# Mutations in a minibinder against ribosomal protein bS6

The target was small ribosomal subunit protein bS6 from Elusimicrobiota.

Target sequence: MNYESTFIISPEVPAEKVEELTAKAVKIIEDSKGTFKTAQQFGKKRFAYPINKLREGSYVYTEFSGSGETINALENFFKFNDLIVRFLTVKVEKKKVVEKKTAKTEPQAVAPQEAKTTNDGGKIK

Starting binder sequence: SEEEEIRILFVEMAGANPKLVKRTYIYVRRFMNYVEGGAPPKKKRKVLRKIRRLARKLRVPPSLMRELRRLIRRMERRVNQ

Backbone model:
């Protein structure tokens, strides 16, 4: 089963400790027989409303695979860690995105129709 | 990115009713997958109706509800695309 998890770390936590907390989450995933895939730090962001009287927090996103045991272990880590403000873990049904994103830039978008007949104006000729 | 924006919104909502928030998020992701895949408007409308029903059950702060309603309006504009 493929999952993604987003969690918010308290704003007083410095960037080095954000990385440490993320590494702990990855270790828990792997120790509970899951497979870590990727993590991204979205950085410190302002909340749309105060959470626990906090106005901001550091956002981390991760993708992994595993079982219900993996999810339980990870969410228990989040629940019992005072530095974790909120978290949301959901099952992913869509394949990993990104492959299309790298291909959508200039070189490819031009070729399909330009390479055809009306290459005349900017045609090679 | 829009996916990042949606993730941020839903994790902020996850405080009070995480099961309902998770379910709503799954349907939002499904809607976005339908948009990317060029699904027929009928499929997109069906999922959007479910999202609206789930959203009415959420008990989230007004500012988050406004953000969710804004997202729903964006999705509605994409039904016929």
């Amino acid at each position: 089963m493929n999952y993604e998890s987003t969690f918010i770390i308290s704003p007083e936590v410095p960037a080095e400790k954000v990385e440490e907390l993320t590494a702990k989450a990855v270790k828990i995933i792997e120790d509970s027989k899951g497979t870590f895939k990727t993590a991204q730090q979205f950085g410190k962001k302002r909340f749309a409303y105060p959470i626990n009287k906090l106005r901001e927090g550091s956002y981390v996103y991760t993708e992994f695979s595993g079982s219900g045991e993996t999810i339980n272990a990870l969410e228990n880590f989040f629940k019992f860690n005072d530095l974790i403000v909120r978290f949301l873990t959901v099952k992913v049904e869509k394949k990993k995105v990104v492959e299309k994103k790298t291909a959508k830039t200039e070189p490819q978008a031009v070729a399909p129709q330009e390479a055809k007949t009306t290459n005349d104006g900017g045609k090679i000729k | 990115s829009e996916e990042e924006e949606i993730r941020i919104l839903f994790v902020e909502m996850a405080g009070a009713n995480p099961k309902l928030v998770k379910r709503t998020y799954i349907y939002v992701r499904r809607f976005m997958n339908y948009v990317e895949g060029g699904a027929p408007p009928k499929k997109k409308r069906k999922v959007l109706r479910k999202i609206r029903r789930l959203a009415r059950k959420l008990r989230v702060p007004p500012s988050l509800m406004r953000e969710l309603r804004r997202l729903i309006r964006r999705m509605e504009r994409r039904v016929n695309q």

All structures and effects on binding are a model's predictions, presumably reasonable but not measured.

1. The first round changed the binder's F to Y at position 10, M to K at 13, K to G at 22 and N to D at 33. The modelled interaction became far weaker, and the variant could not be placed reliably. In the starting design, K22 on helix 2 had formed a salt bridge with target E75 and rested against target L88 and V90. Glycine can do neither, but its effect was not isolated.

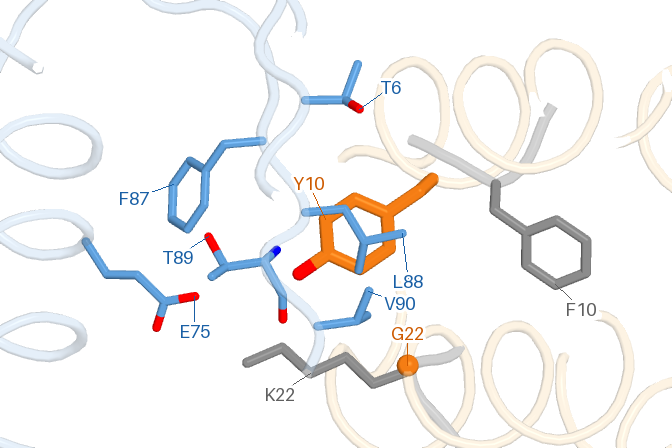
K to G at 22 and F to Y at 10, overlaid on the earlier pose near target E75, L88 and V90, with old side chains gray, new ones orange and target residues blue. Dashes in these pictures mark polar contacts in a single prediction; some don't hold up in repeat predictions, and the text doesn't count them.

2. Mutating E to R at position 36 was expected to hurt. Neither side chain held a steady target contact from this helix 2 site. The binder shifted, however, and its R7 lost both its packing against target F42 and its hydrogen bond to target Y61, suggesting an indirect cost.

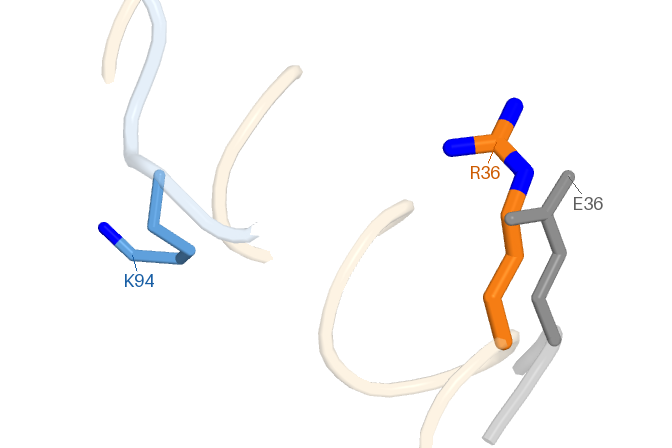
E to R at position 36, with target K94.

3. With P to L at position 61, the modelled interaction got weaker. Both loop residues lay against target Y49. Elsewhere, binder R7 gained target T6 but lost F42 and the Y61 hydrogen bond, and binder E12 lost its bond to the backbone of target A48. Proline's rigidity may have helped keep these contacts aligned.

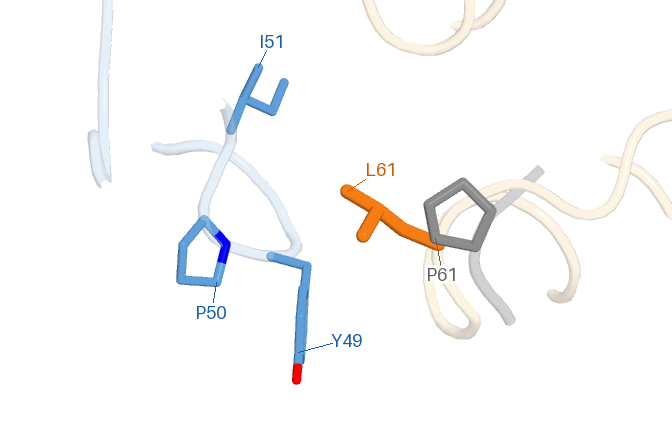
P to L at position 61, with target Y49, P50 and I51.

4. Changing R to F at position 7 was expected to hurt greatly. From helix 1, arginine had formed a salt bridge with target E4, leaned on F42 and Y61, and hydrogen-bonded to Y61. Phenylalanine met target E4, T6, Y61 and L88, but this packing apparently could not replace arginine's charge and hydrogen bonding.

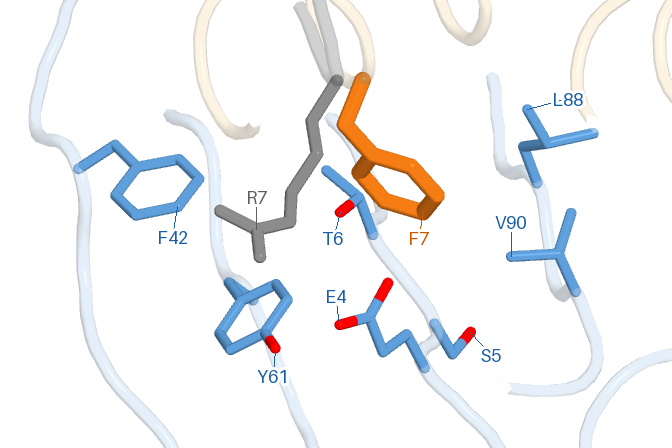
R to F at position 7, with target E4, T6, F42, Y61 and L88.

5. This round combined R to H at position 7, E to R at 12, A to G at 14 and K to Q at 22. The modelled interaction was much weaker, with no dependable placement of the binder. All the replaced residues had contacted the target. Binder E12, for example, had bonded to target A48, Y59 and R86, and an arginine there might be repelled by R86, though no single cause could be assigned.

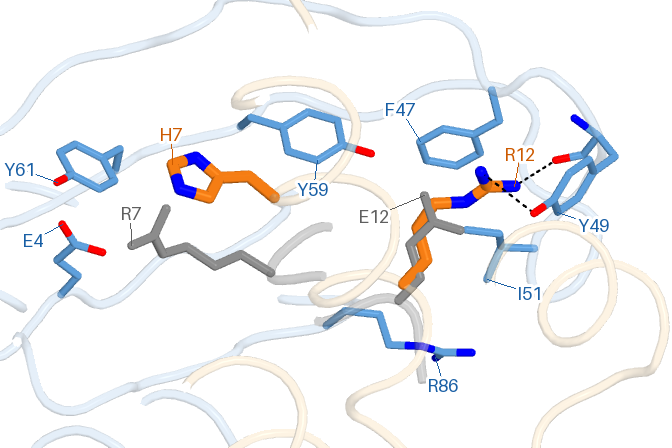
E to R at 12 and R to H at 7, with target E4, F47, Y59, Y61 and R86.

6. Together, E to K at position 4, R to Y at 29, R to P at 30 and N to Q at 33 weakened the modelled interaction. Binder K4 still lay against target F42, but the salt bridges from positions 4, 29 and 30 to target K45, E4 and E93, respectively, disappeared. Binder Y29 and Q33 only grazed the target. Lost charge pairing, or proline straining helix 2, could explain the decline.

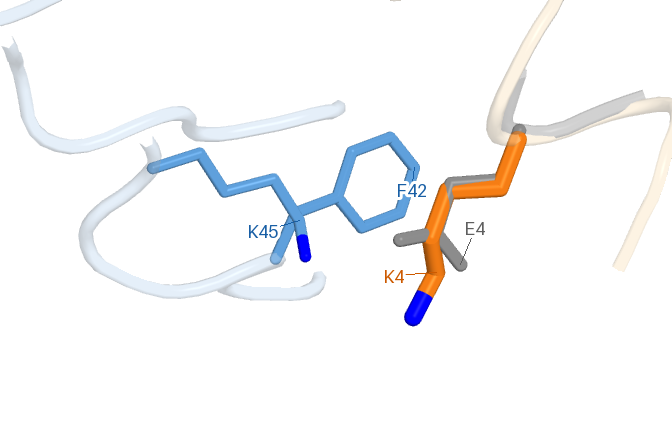
E to K at position 4, with target F42 and K45.

7. The mutation E to Q at position 12 was expected to help, and this variant replaced the starting design as the current lead. Glutamine kept the contact with target F47, the hydrogen bond to the A48 backbone and the bond from its own backbone to R86. It gave up the bond to target Y59 and reached I51. As the binder moved, its I8 settled against target F42 and its S63 against target A48. A neutral amide is easier to bury than a carboxylate, which may suit this partly hydrophobic site.

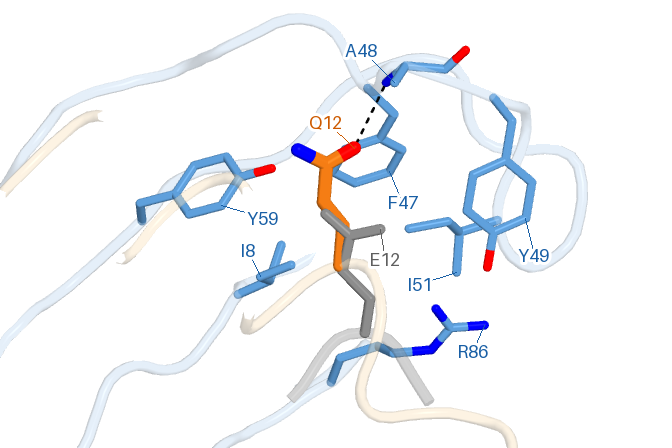
E to Q at position 12, with target F47, A48, I51, Y59 and R86.

8. Next came R to Q at position 30, P to L at 61, S to L at 63 and L to M at 64, a set expected to hurt severely. Position 30 had no steady contact in either design. On helix 4, positions 63 and 64 both left target A48, losing serine's hydrogen bond, and lay only against Y49. Binder R7 again lost target F42 and the Y61 bond, as it had with leucine at 61 alone.

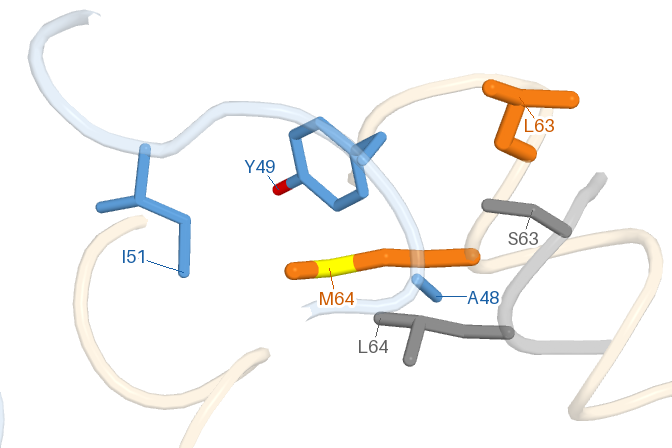
L to M at 64 and S to L at 63, with target A48, Y49 and I51.

9. With E to V at position 4, M to D at 13, Y to K at 25 and R to V at 30, the modelled interaction weakened sharply. No trustworthy arrangement of the complex emerged. In the current lead, binder E4 paired with target K45, while binder Y25 hydrogen-bonded to target E4 and covered V90. Removing that acid or that ring may have contributed.

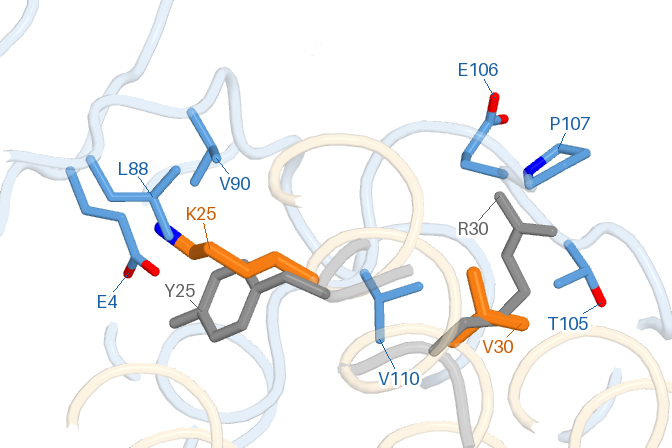
Y to K at 25 and R to V at 30, overlaid on the earlier pose, with target E4, L88 and V90.

10. The combination of E to L at position 4, M to Y at 13, K to T at 22 and S to L at 63 was expected to hurt greatly. Binder L4 kept target F42 but could not pair with K45. The short T22 lost lysine's salt bridge to target E75 and its bond to the T89 backbone, and binder L63 only brushed target A48. Binder R7 also lost F42 and the Y61 bond, leaving several plausible causes.

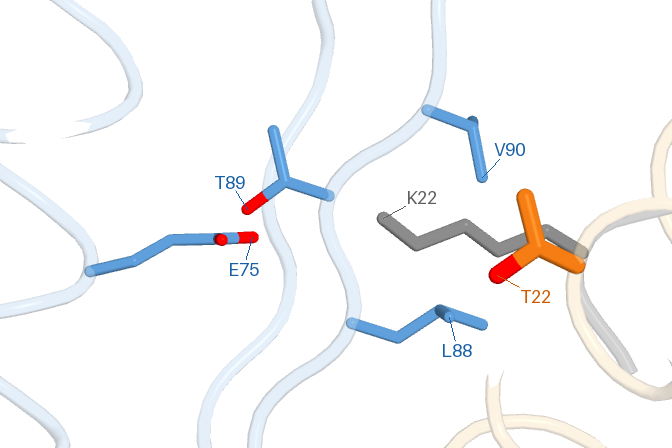
K to T at position 22, with target E75, L88, T89 and V90.

11. Changing R to K at position 7, Q to I at 12 and Y to H at 34 made the modelled interaction far weaker. Lysine preserved the salt bridge to target E4 and the packing with F42 and Y61, but not the Y61 hydrogen bond. Isoleucine made broader hydrophobic contact but lost the bond to target A48, and binder K22 parted from target E75. Added packing seemingly did not offset the lost polar contacts.

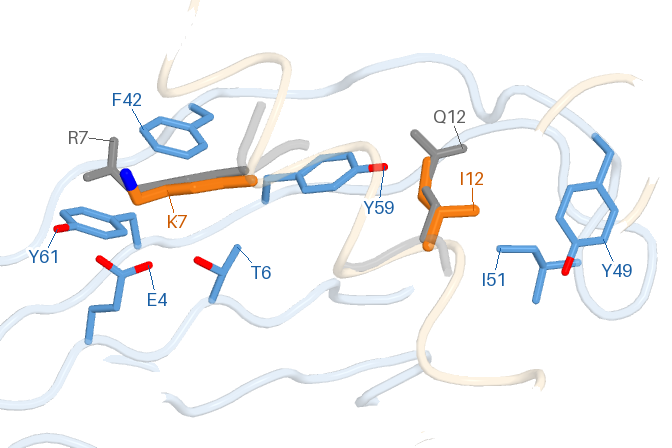
Q to I at 12 and R to K at 7, with target E4, F42, Y49, I51, Y59 and Y61.

12. After E to V at position 3, R to E at 29 and F to A at 31, the modelled interaction was essentially unchanged, and the current lead was retained. Positions 3 and 31 had no steady target contact before or after. Position 29 exchanged a salt bridge with target E4 for a nearby like charge. The contacts did not explain why this was tolerated.

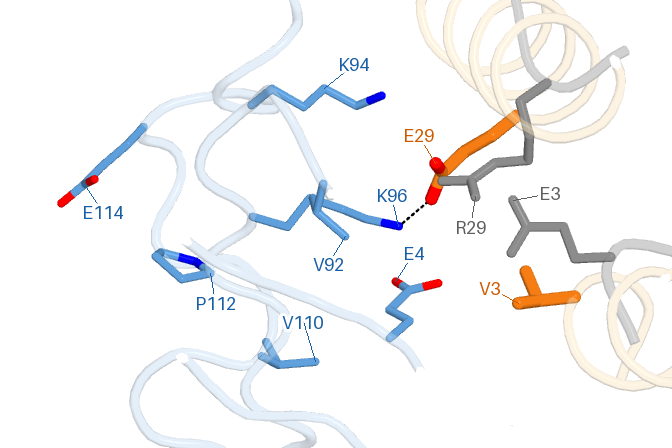
R to E at 29 and E to V at 3, with target E4, V92, K94 and K96.

13. The mutations V to I at position 11, R to M at 30 and L to M at 64 were expected to hurt severely. Binder V11 had nestled among target T6, I8, Y59, R86, F87 and L88. Isoleucine kept these and added F7, while contacts at 30 and 64 were unchanged. However, binder R7 and I8 left target F42, and R7 lost its Y61 bond. The extra bulk may have displaced helix 1, although it was not tested alone.

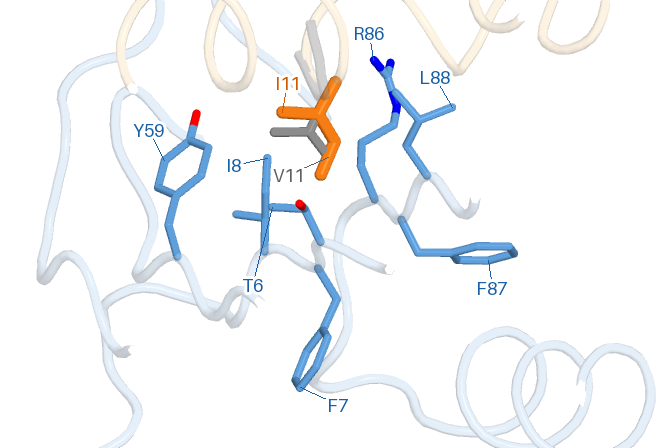
V to I at position 11, with target T6, F7, I8, Y59, R86, F87 and L88.

14. With E to D at position 3, E to R at 36, G to Q at 37 and K to L at 43, the modelled interaction got stronger, and all four entered the current lead. Only Q37 on helix 2 engaged the target, resting against V98 where glycine had offered no side chain. That contact may have helped, but the pose also moved. Arginine at 36 had been unfavorable alone in round 2, so its effect was either outweighed or dependent on context.

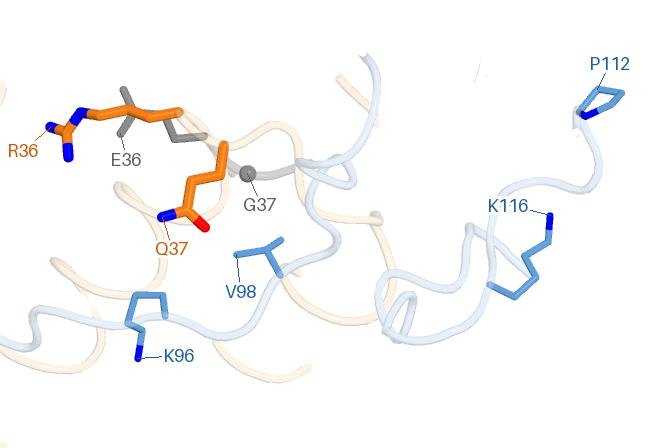
G to Q at 37 and E to R at 36, with target K96 and V98.

15. Mutating I to T at position 26, K to R at 44 and S to A at 63 was expected to help, and all three were carried forward. Binder T26 settled against target E93, which isoleucine had only skimmed, while R44 on helix 3 made no steady contact. Binder A63 stayed against target A48 without serine's hydrogen bond, and binder K22 lost its bond to target T89. Polar threonine may better suit a charged neighbor, but the gain could not be apportioned.

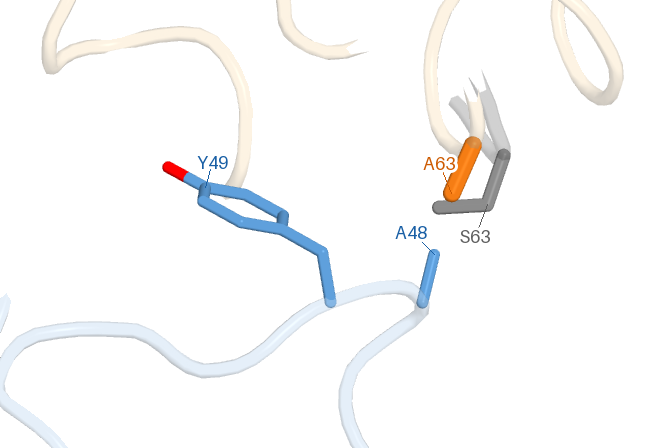
S to A at position 63, with target A48 and Y49.

16. On its own, K to G at position 22 left the modelled interaction about the same and was not adopted. Lysine, by now without its salt bridge to target E75, had rested on L88 and V90, which glycine scarcely reached. That packing appeared dispensable here, a caution against blaming round 1 on this mutation alone.

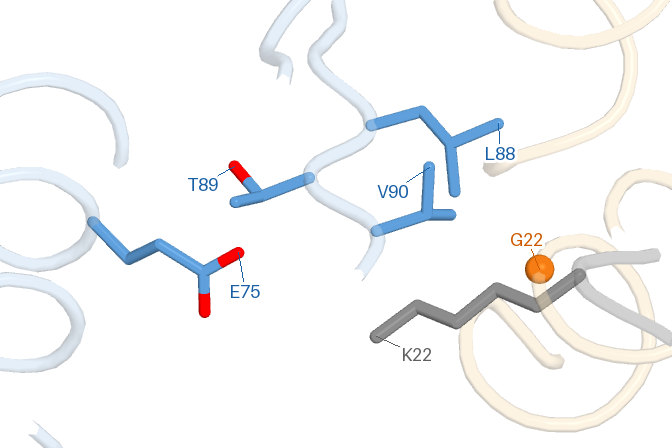
K to G at position 22, with target E75, L88, T89 and V90.

The best design was that of round 15, combining the mutations of rounds 7, 14 and 15. Its interface was predicted with confidence, and its modelled interaction was far stronger than at the start.

Final binder sequence: SEDEEIRILFVQMAGANPKLVKRTYTYVRRFMNYVRQGAPPKLRRKVLRKIRRLARKLRVPPALMRELRRLIRRMERRVNQ

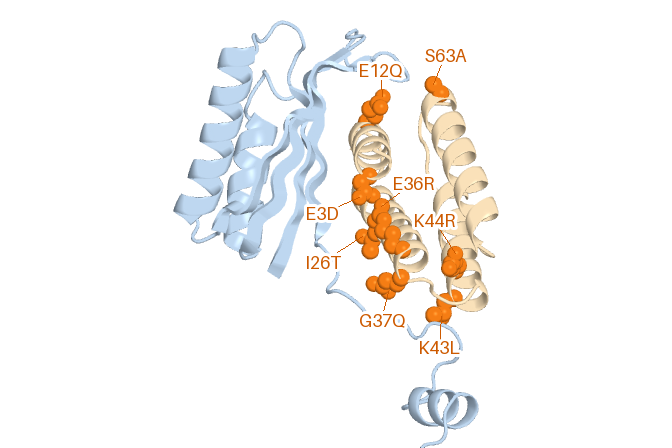
The final complex, with the target pale blue, the binder pale orange and side chains that differ from the start as orange spheres.

Overall, the predictions favored an interface built on binder helix 1. Arginine at position 7 paired with target E4, lay against F42 and hydrogen-bonded to Y61, and every variant seen to lose that bond fared worse. Valine at 11 fitted among target T6, I8, Y59 and L88, while neutral glutamine at 12 bonded to the target A48 backbone beside F47 and I51. Glutamate at 4 complemented target K45, and isoleucine at 8 met target F42 and Y59.

The supporting positions were less well isolated. The favored design placed tyrosine at 25 against target E4 and V90, threonine at 26 against E93 and glutamine at 37 against V98. Proline at 61, a small residue at 63 and leucine at 64 covered target A48 and Y49, whereas positions 22 and 29 tolerated change in some settings. The predictions disfavored replacing binder R7 or P61 and, on the evidence of combined mutations only, removing the acid at 4 or adding bulk at 11 or 63.